The target is a thioredoxin-like fold domain-containing protein from a marine sediment metagenome, possibly just one domain of it: MAIQEKFDECYSIEDNQKALACLKEMVKHSSGSCRPKLVLLTQKNCVPCSEEKTLRKPDIASGVIQEVNIDSSEGLEIIAKNGIDNVPALLFLDCNNNLINPSV

The starting binder is a nanobody, numbered sequentially along its chain: EVQLVESGGGLVQTGDSLRLSCAASGSVLSDNLVAWFRQAPGKQRELVARVDPDDDLLYADFAKVRFTISRDTAKQTVYLQMSSLRPEDTAVYYCAVNYDNRFYWGQGTQVTVSS

Predicted starting complex, target first:
Amino acid sequence: MAIQEKFDECYSIEDNQKALACLKEMVKHSSGSCRPKLVLLTQKNCVPCSEEKTLRKPDIASGVIQEVNIDSSEGLEIIAKNGIDNVPALLFLDCNNNLINPSV
Amino acid sequence: EVQLVESGGGLVQTGDSLRLSCAASGSVLSDNLVAWFRQAPGKQRELVARVDPDDDLLYADFAKVRFTISRDTAKQTVYLQMSSLRPEDTAVYYCAVNYDNRFYWGQGTQVTVSS
Repeated sequence: MAIQEKFDECYSIEDNQKALACLKEMVKHSSGSCRPKLVLLTQKNCVPCSEEKTLRKPDIASGVIQEVNIDSSEGLEIIAKNGIDNVPALLFLDCNNNLINPSV
Repeated sequence: EVQLVESGGGLVQTGDSLRLSCAASGSVLSDNLVAWFRQAPGKQRELVARVDPDDDLLYADFAKVRFTISRDTAKQTVYLQMSSLRPEDTAVYYCAVNYDNRFYWGQGTQVTVSS
């Protein structure tokens, strides 16, 4: 099943916690050189970022969610490509750091 | 409200230099991440250079030798000094600041480099 089709299935789930669990399973079971990823954008000295990192700590520790600091070149690339205005932000991205959007 | 205004763009020849300026309203450029981005026709916006809150610098590979970012907190202005300009540097150049967990963007200034 293509990444877009699987994403659309996860996105259609009404329960936000179940939808996120669906996306985490996509990340865990992806293979190849170009895999989708869940990214948590954060910055230093940011109370909401610290709260989100605490909430997501098991997923960050396992690598299912990748924490990316906006000070880094990758973080700024994600900001620029996708028009991200606020941190923290939890994003589902392709391997080129483009947001994967629902096909509808 | 944070407002950023870029200036200094224009039409130049290959090999020329330009200095871009980004003026900020208020004291938002002290101790905050400030960056220059560019967007060429038909391409995604990309990082050129940034200065982080600790004044550490980061440059994209294409900019490392030819471009210099600096900020003047007294004037609340950030600069991008560009040298040895090439046609592929043709783009709209944007400044941005991350203030209070939000990115603010200027309107952009056009740089056009003719061969």

The site combines a helical stretch of the target (S73, L76, I79, A80, K81) with nearby residues, mostly in loops, including Q43, C46, I70, D71 and I84 to V87. The nanobody meets it with all three CDR loops and part of its framework. Every structure and change in binding here is computed, not measured. Each round mutates the best design so far, which we'll call the baseline.

Round 1 changes N to L at position 98, in the binder's CDR3, and yields a binder predicted to match the baseline. The asparagine hydrogen-bonds to the target's Q43 and rests against I70. Leucine touches both without the bond, so nonpolar contact seems a fair trade. N98 stays.

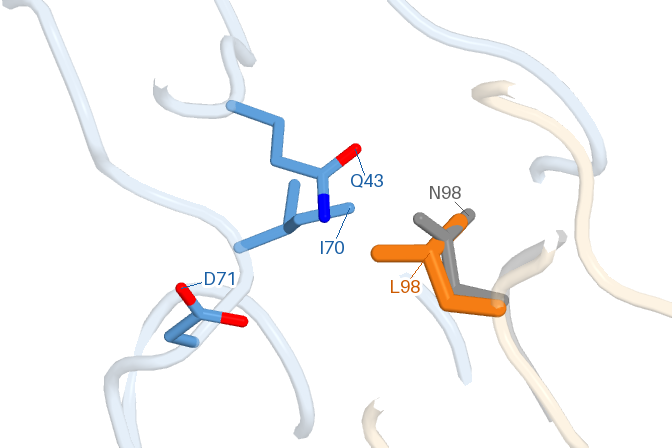
N to L at position 98 near the target's Q43, I70 and D71, with the old side chain gray, the new one orange and target residues blue. Dashes in these pictures mark polar contacts in a single prediction; a bond that most other predictions lack is treated as absent in the text.

Round 2, F to R at position 103 in CDR3, may render the binder far less potent, the prediction says. The phenylalanine lies against the target's I70, L76 and I79, while its backbone hydrogen-bonds to that of D85. The arginine variant has no reliable modelled pose, but a charge would plausibly sit badly on that greasy patch. F103 stays.

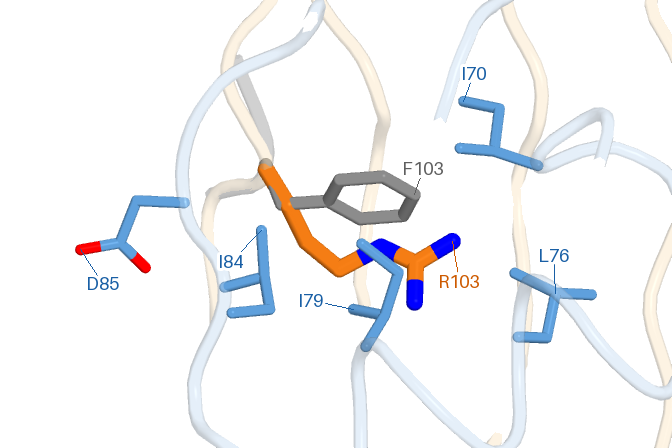
F to R at position 103, laid onto the earlier design's pose, with the target's I70, L76, I79 and D85.

Round 3 tries L to A at position 33, in CDR1. By the model's reckoning, this variant is much weaker than the baseline. Leucine contacts the target's D71 and L76, and alanine is probably too short to fill that space, though the variant can't be placed with confidence. L33 stays.

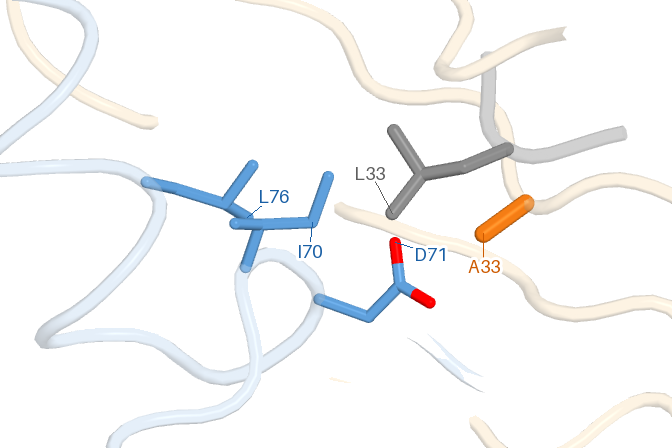
L to A at position 33, with the target's I70, D71 and L76.

In round 4, N to V at position 98 boosts predicted binding. Valine gives up the hydrogen bond to the target's Q43 and keeps the contact with I70. Since leucine only broke even, compactness may matter as well as nonpolar character. V98 joins the baseline.

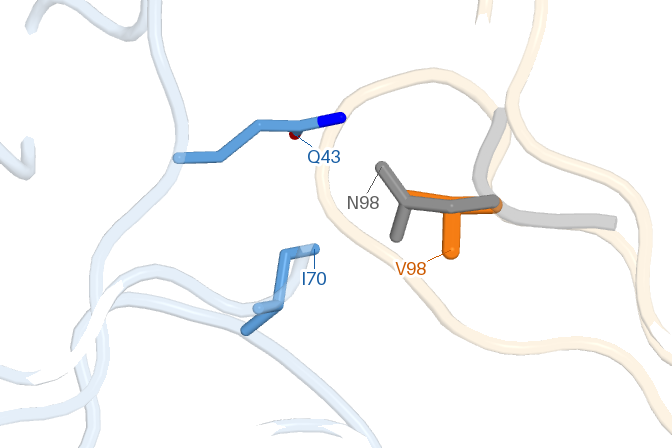
N to V at position 98, with the target's Q43 and I70.

Here's my read on the prediction for round 5, V to Q at position 98: probably a large loss in affinity. Valine sits against the target's I70, whereas glutamine leaves no trustworthy pose to inspect. A side chain that is both long and polar may be hard to accommodate here. V98 stays.

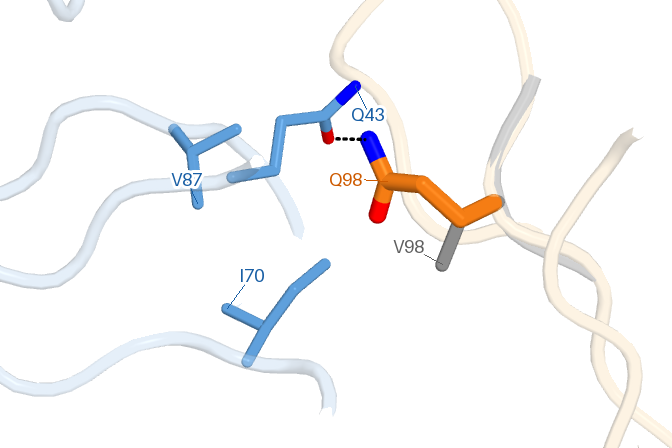
V to Q at position 98, with the target's Q43, I70 and V87.

Round 6 pairs L to Y at position 58, in CDR2, with F to H at position 103, and yields a far looser binder in the model. In the baseline, L58 touches the target's S73, and F103 meets I70, I79 and D85. Tyrosine adds bulk and histidine brings polarity to a nonpolar patch, but no convincing pose emerges, and either could be responsible. Both are dropped.

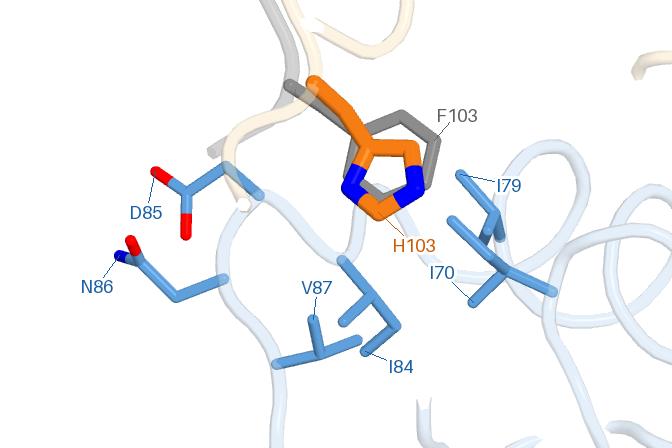
F to H at position 103, with the target's I70, I79 and D85.

Round 7, D to S at position 52 in CDR2, may render the binder more potent, going by the prediction. The aspartate only grazes the target's D71, and serine makes no lasting contact. The likely benefit is removing a negative charge from beside another. S52 joins the baseline.

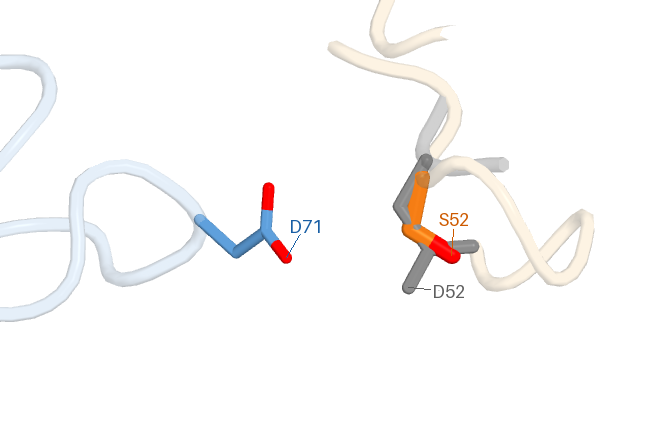
D to S at position 52, with the target's D71.

Round 8 combines D to E at position 54, in CDR2, with F to I at position 103. The model rates this variant a stronger binder than the baseline. Isoleucine keeps the contacts with the target's I70, I79 and D85, backbone bond included, and adds I84. Elsewhere, the binder's L33 gains I70 and its F37 gains I79, while N101 loses C46.

D54, which formed a salt bridge with the target's K44 at the start, has no steady partner by now, and E54 lands near the like-charged D71. Better nonpolar packing looks the likelier explanation, but neither mutation is tested alone. Both join the baseline.

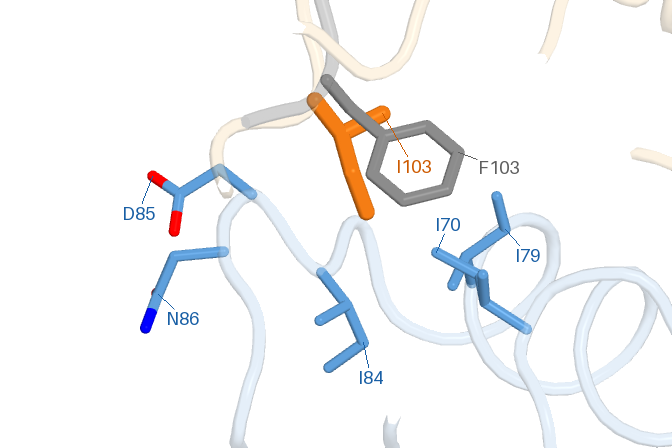
F to I at position 103, with the target's I70, I79, I84 and D85.

In round 9, D to N at position 31 (CDR1) together with D to G at position 100 (CDR3) leaves predicted binding about the same. Neither position engages the target consistently before or after, though the binder's N101 regains C46. Shedding negative charge apparently does little at these spots, and neither mutation is kept.

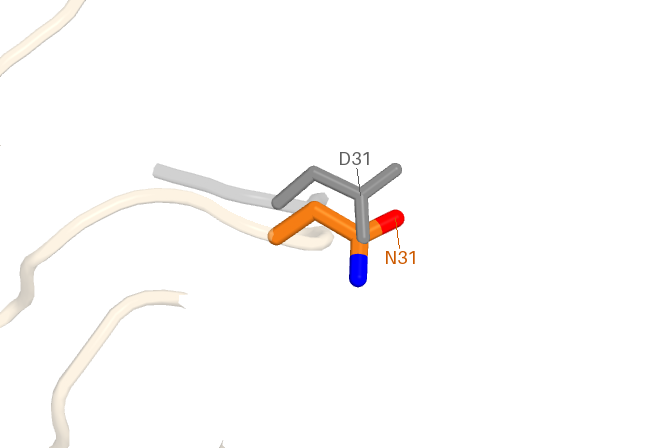
D to N at position 31, with no target residue close enough to draw.

My read on the prediction for round 10, L to A at position 58 plus N to S at position 101 in CDR3: probably a big drop in affinity. Alanine loses leucine's contact with the target's S73. Serine keeps the backbone bond to V87 but leans on that residue instead of P48.

The binder's L33 also loses I70, F37 loses L76, and R50 swaps its hydrogen bond to the backbone of the target's D71 for a salt bridge. Shortening both side chains may loosen the wider fit, though their effects can't be separated. Both are dropped.

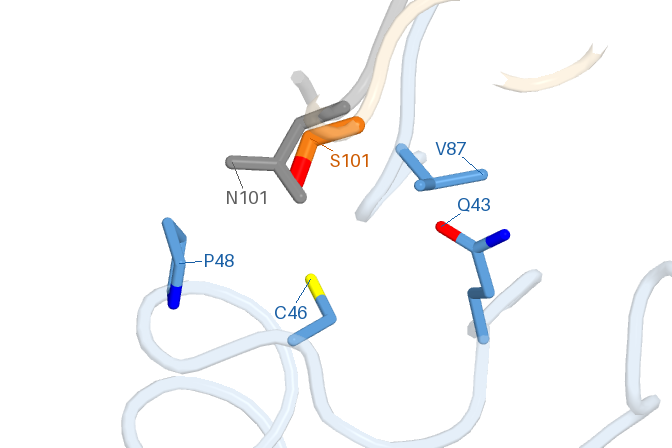
N to S at position 101, with the target's C46, P48 and V87.

Round 11, V to A at position 98, yields a binder computed to be on a par with the baseline. Valine by now only brushes the target's Q43 and I70, as does alanine, and the binder's W105 gains a hydrogen bond to the backbone of I84. Being small and nonpolar seems to be enough here. V98 stays.

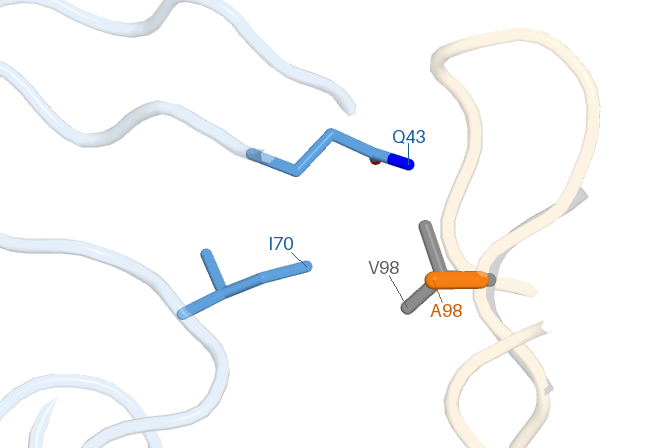
V to A at position 98, with the target's Q43 and I70.

Round 12, L to E at position 33 with R to L at position 50 in CDR2, may make the binder much less potent, according to the model. In the baseline, L33 nestles against the target's I70, D71 and L76, while R50 bonds to the D71 backbone and touches L76. The variant has no dependable pose. Putting an acid beside D71 could hurt, as could losing arginine's hydrogen bond. Neither mutation is kept.

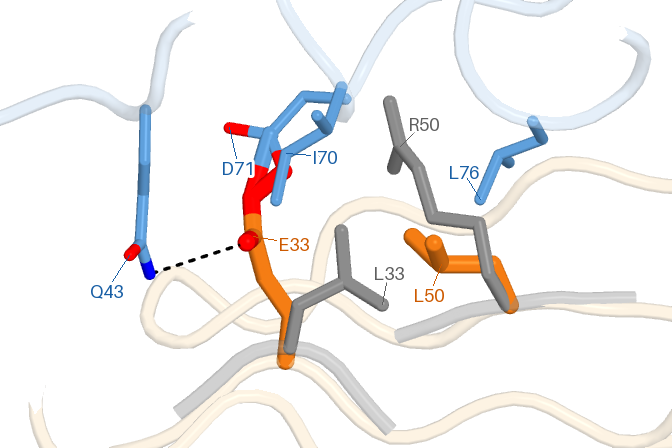
L to E at position 33 and R to L at position 50, with the target's I70, D71 and L76.

Round 13 tries I to R at position 103, and by the model's reckoning the variant is far weaker. Isoleucine contacts the target's I70, I79, I84 and D85, while arginine again gives no credible pose. The nearby acid D85 apparently can't make up for placing a charge among isoleucines. I103 stays.

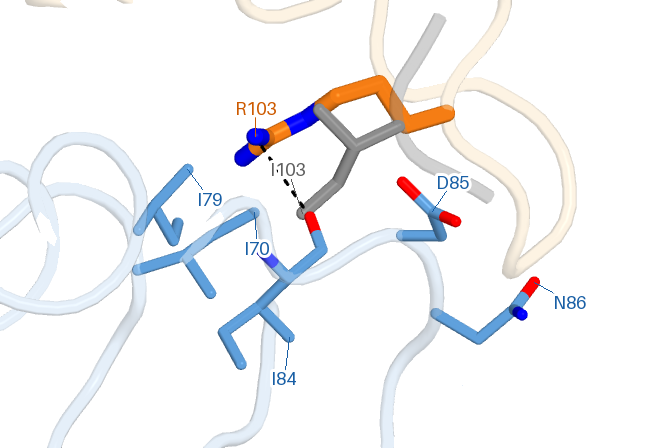
I to R at position 103, with the target's I70, I79, I84 and D85.

In round 14, N to L at position 101 with I to M at position 103 sharply reduces predicted binding. Both backbone bonds survive, and leucine adds packing against the target's C46 and V87 while keeping P48. Methionine, however, loses I70 and I84, and the binder's F37 loses I79. Thinner packing on those isoleucines may be the cost, though leucine could share the blame. Both are dropped.

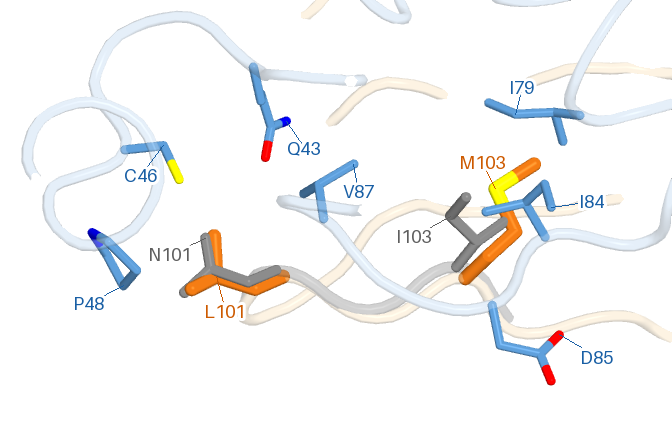
N to L at position 101 and I to M at position 103, with the target's C46, P48, I79, I84 and V87.

My read on the prediction for round 15, L to F at position 33: probably a loss in affinity. The ring keeps the target's D71 and L76 but misses I70. The binder's F37 loses L76, R50 again trades its backbone bond for a salt bridge with D71, and W105 gains a bond to the I84 backbone. The larger residue seems to shift the fit, so L33 stays.

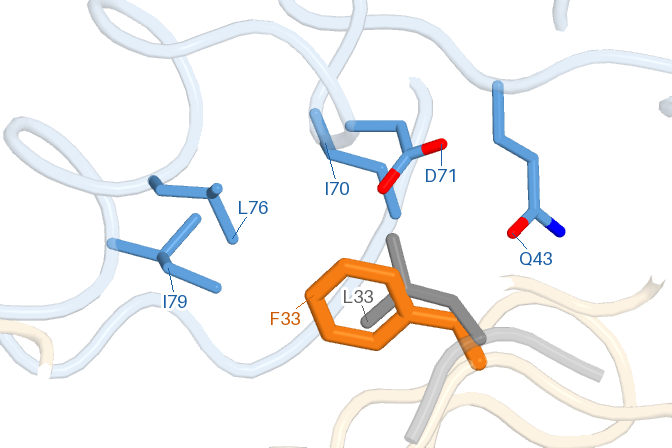
L to F at position 33, with the target's I70, D71 and L76.

Round 16 applies L to A at position 33 to the current baseline, yielding a much looser predicted binder. This time there is a pose to read: alanine loses the target's I70 and L76 and scarcely reaches D71. The binder's I103 also loses I84. N101 regains C46 and E54 no longer sits near D71, but neither seems to offset the missing packing. L33 stays.

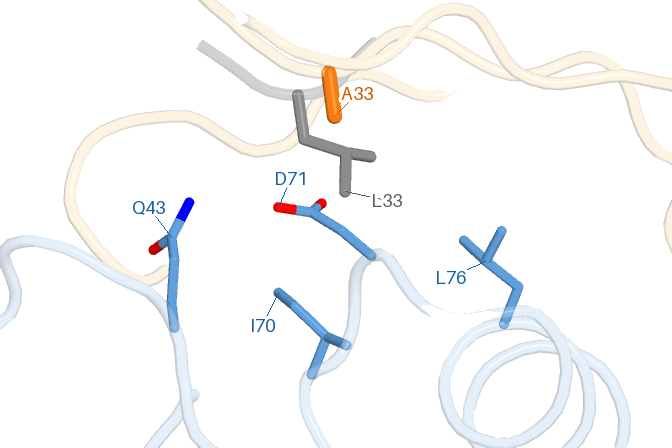
L to A at position 33, with the target's I70, D71 and L76.

Round 17, S to T at position 30 in CDR1, may leave the binder about equally potent, the model suggests. Neither side chain makes steady contact with the target, so the extra methyl group likely has nothing to press against. S30 stays.

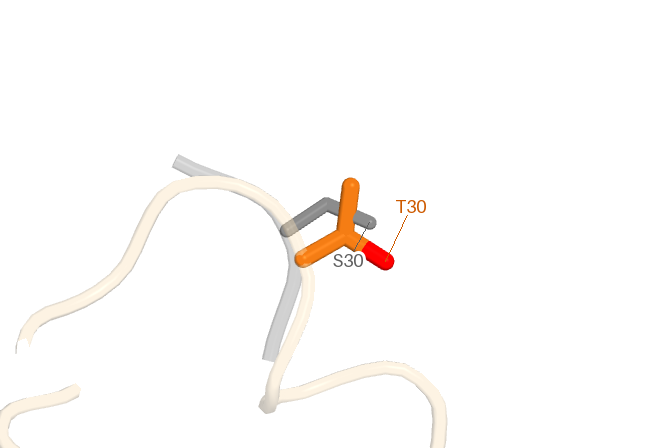
S to T at position 30, with no target residue close enough to draw.

The best design overall is the one from round 8, carrying S52, E54, V98 and I103. It is predicted to bind far better than the start, with moderate confidence in the modelled interface.

Its sequence is: EVQLVESGGGLVQTGDSLRLSCAASGSVLSDNLVAWFRQAPGKQRELVARVSPEDDLLYADFAKVRFTISRDTAKQTVYLQMSSLRPEDTAVYYCAVVYDNRIYWGQGTQVTVSS

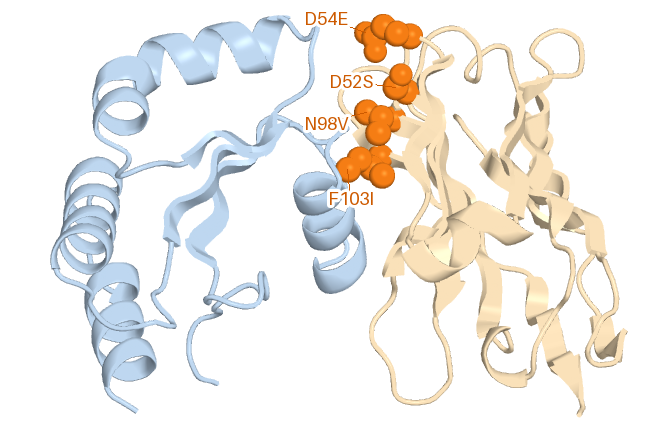
The final complex, with the target pale blue, the binder pale orange and side chains that differ from the start as orange spheres.

The predictions favor a well-fitted nonpolar surface over the target's I70, L76, I79 and I84. On the binder, that means leucine at 33, where both smaller and larger residues do worse, and a hydrophobic residue at 103, isoleucine in the best design. Position 98 prefers something small and nonpolar, and 52 does better with serine than aspartate.

Framework residues F37, R45, L47 and W105 cover the target's helical stretch, though none is varied. Binder positions 101 and 103 make backbone bonds to the target's V87 and D85. R50, L58 and N101 are sensible to keep, with the caveat that each is only changed alongside another mutation. The predictions argue against arginine at 103, glutamine at 98 and alanine at 33, and show little to gain from the changes tried at 30, 31 and 100.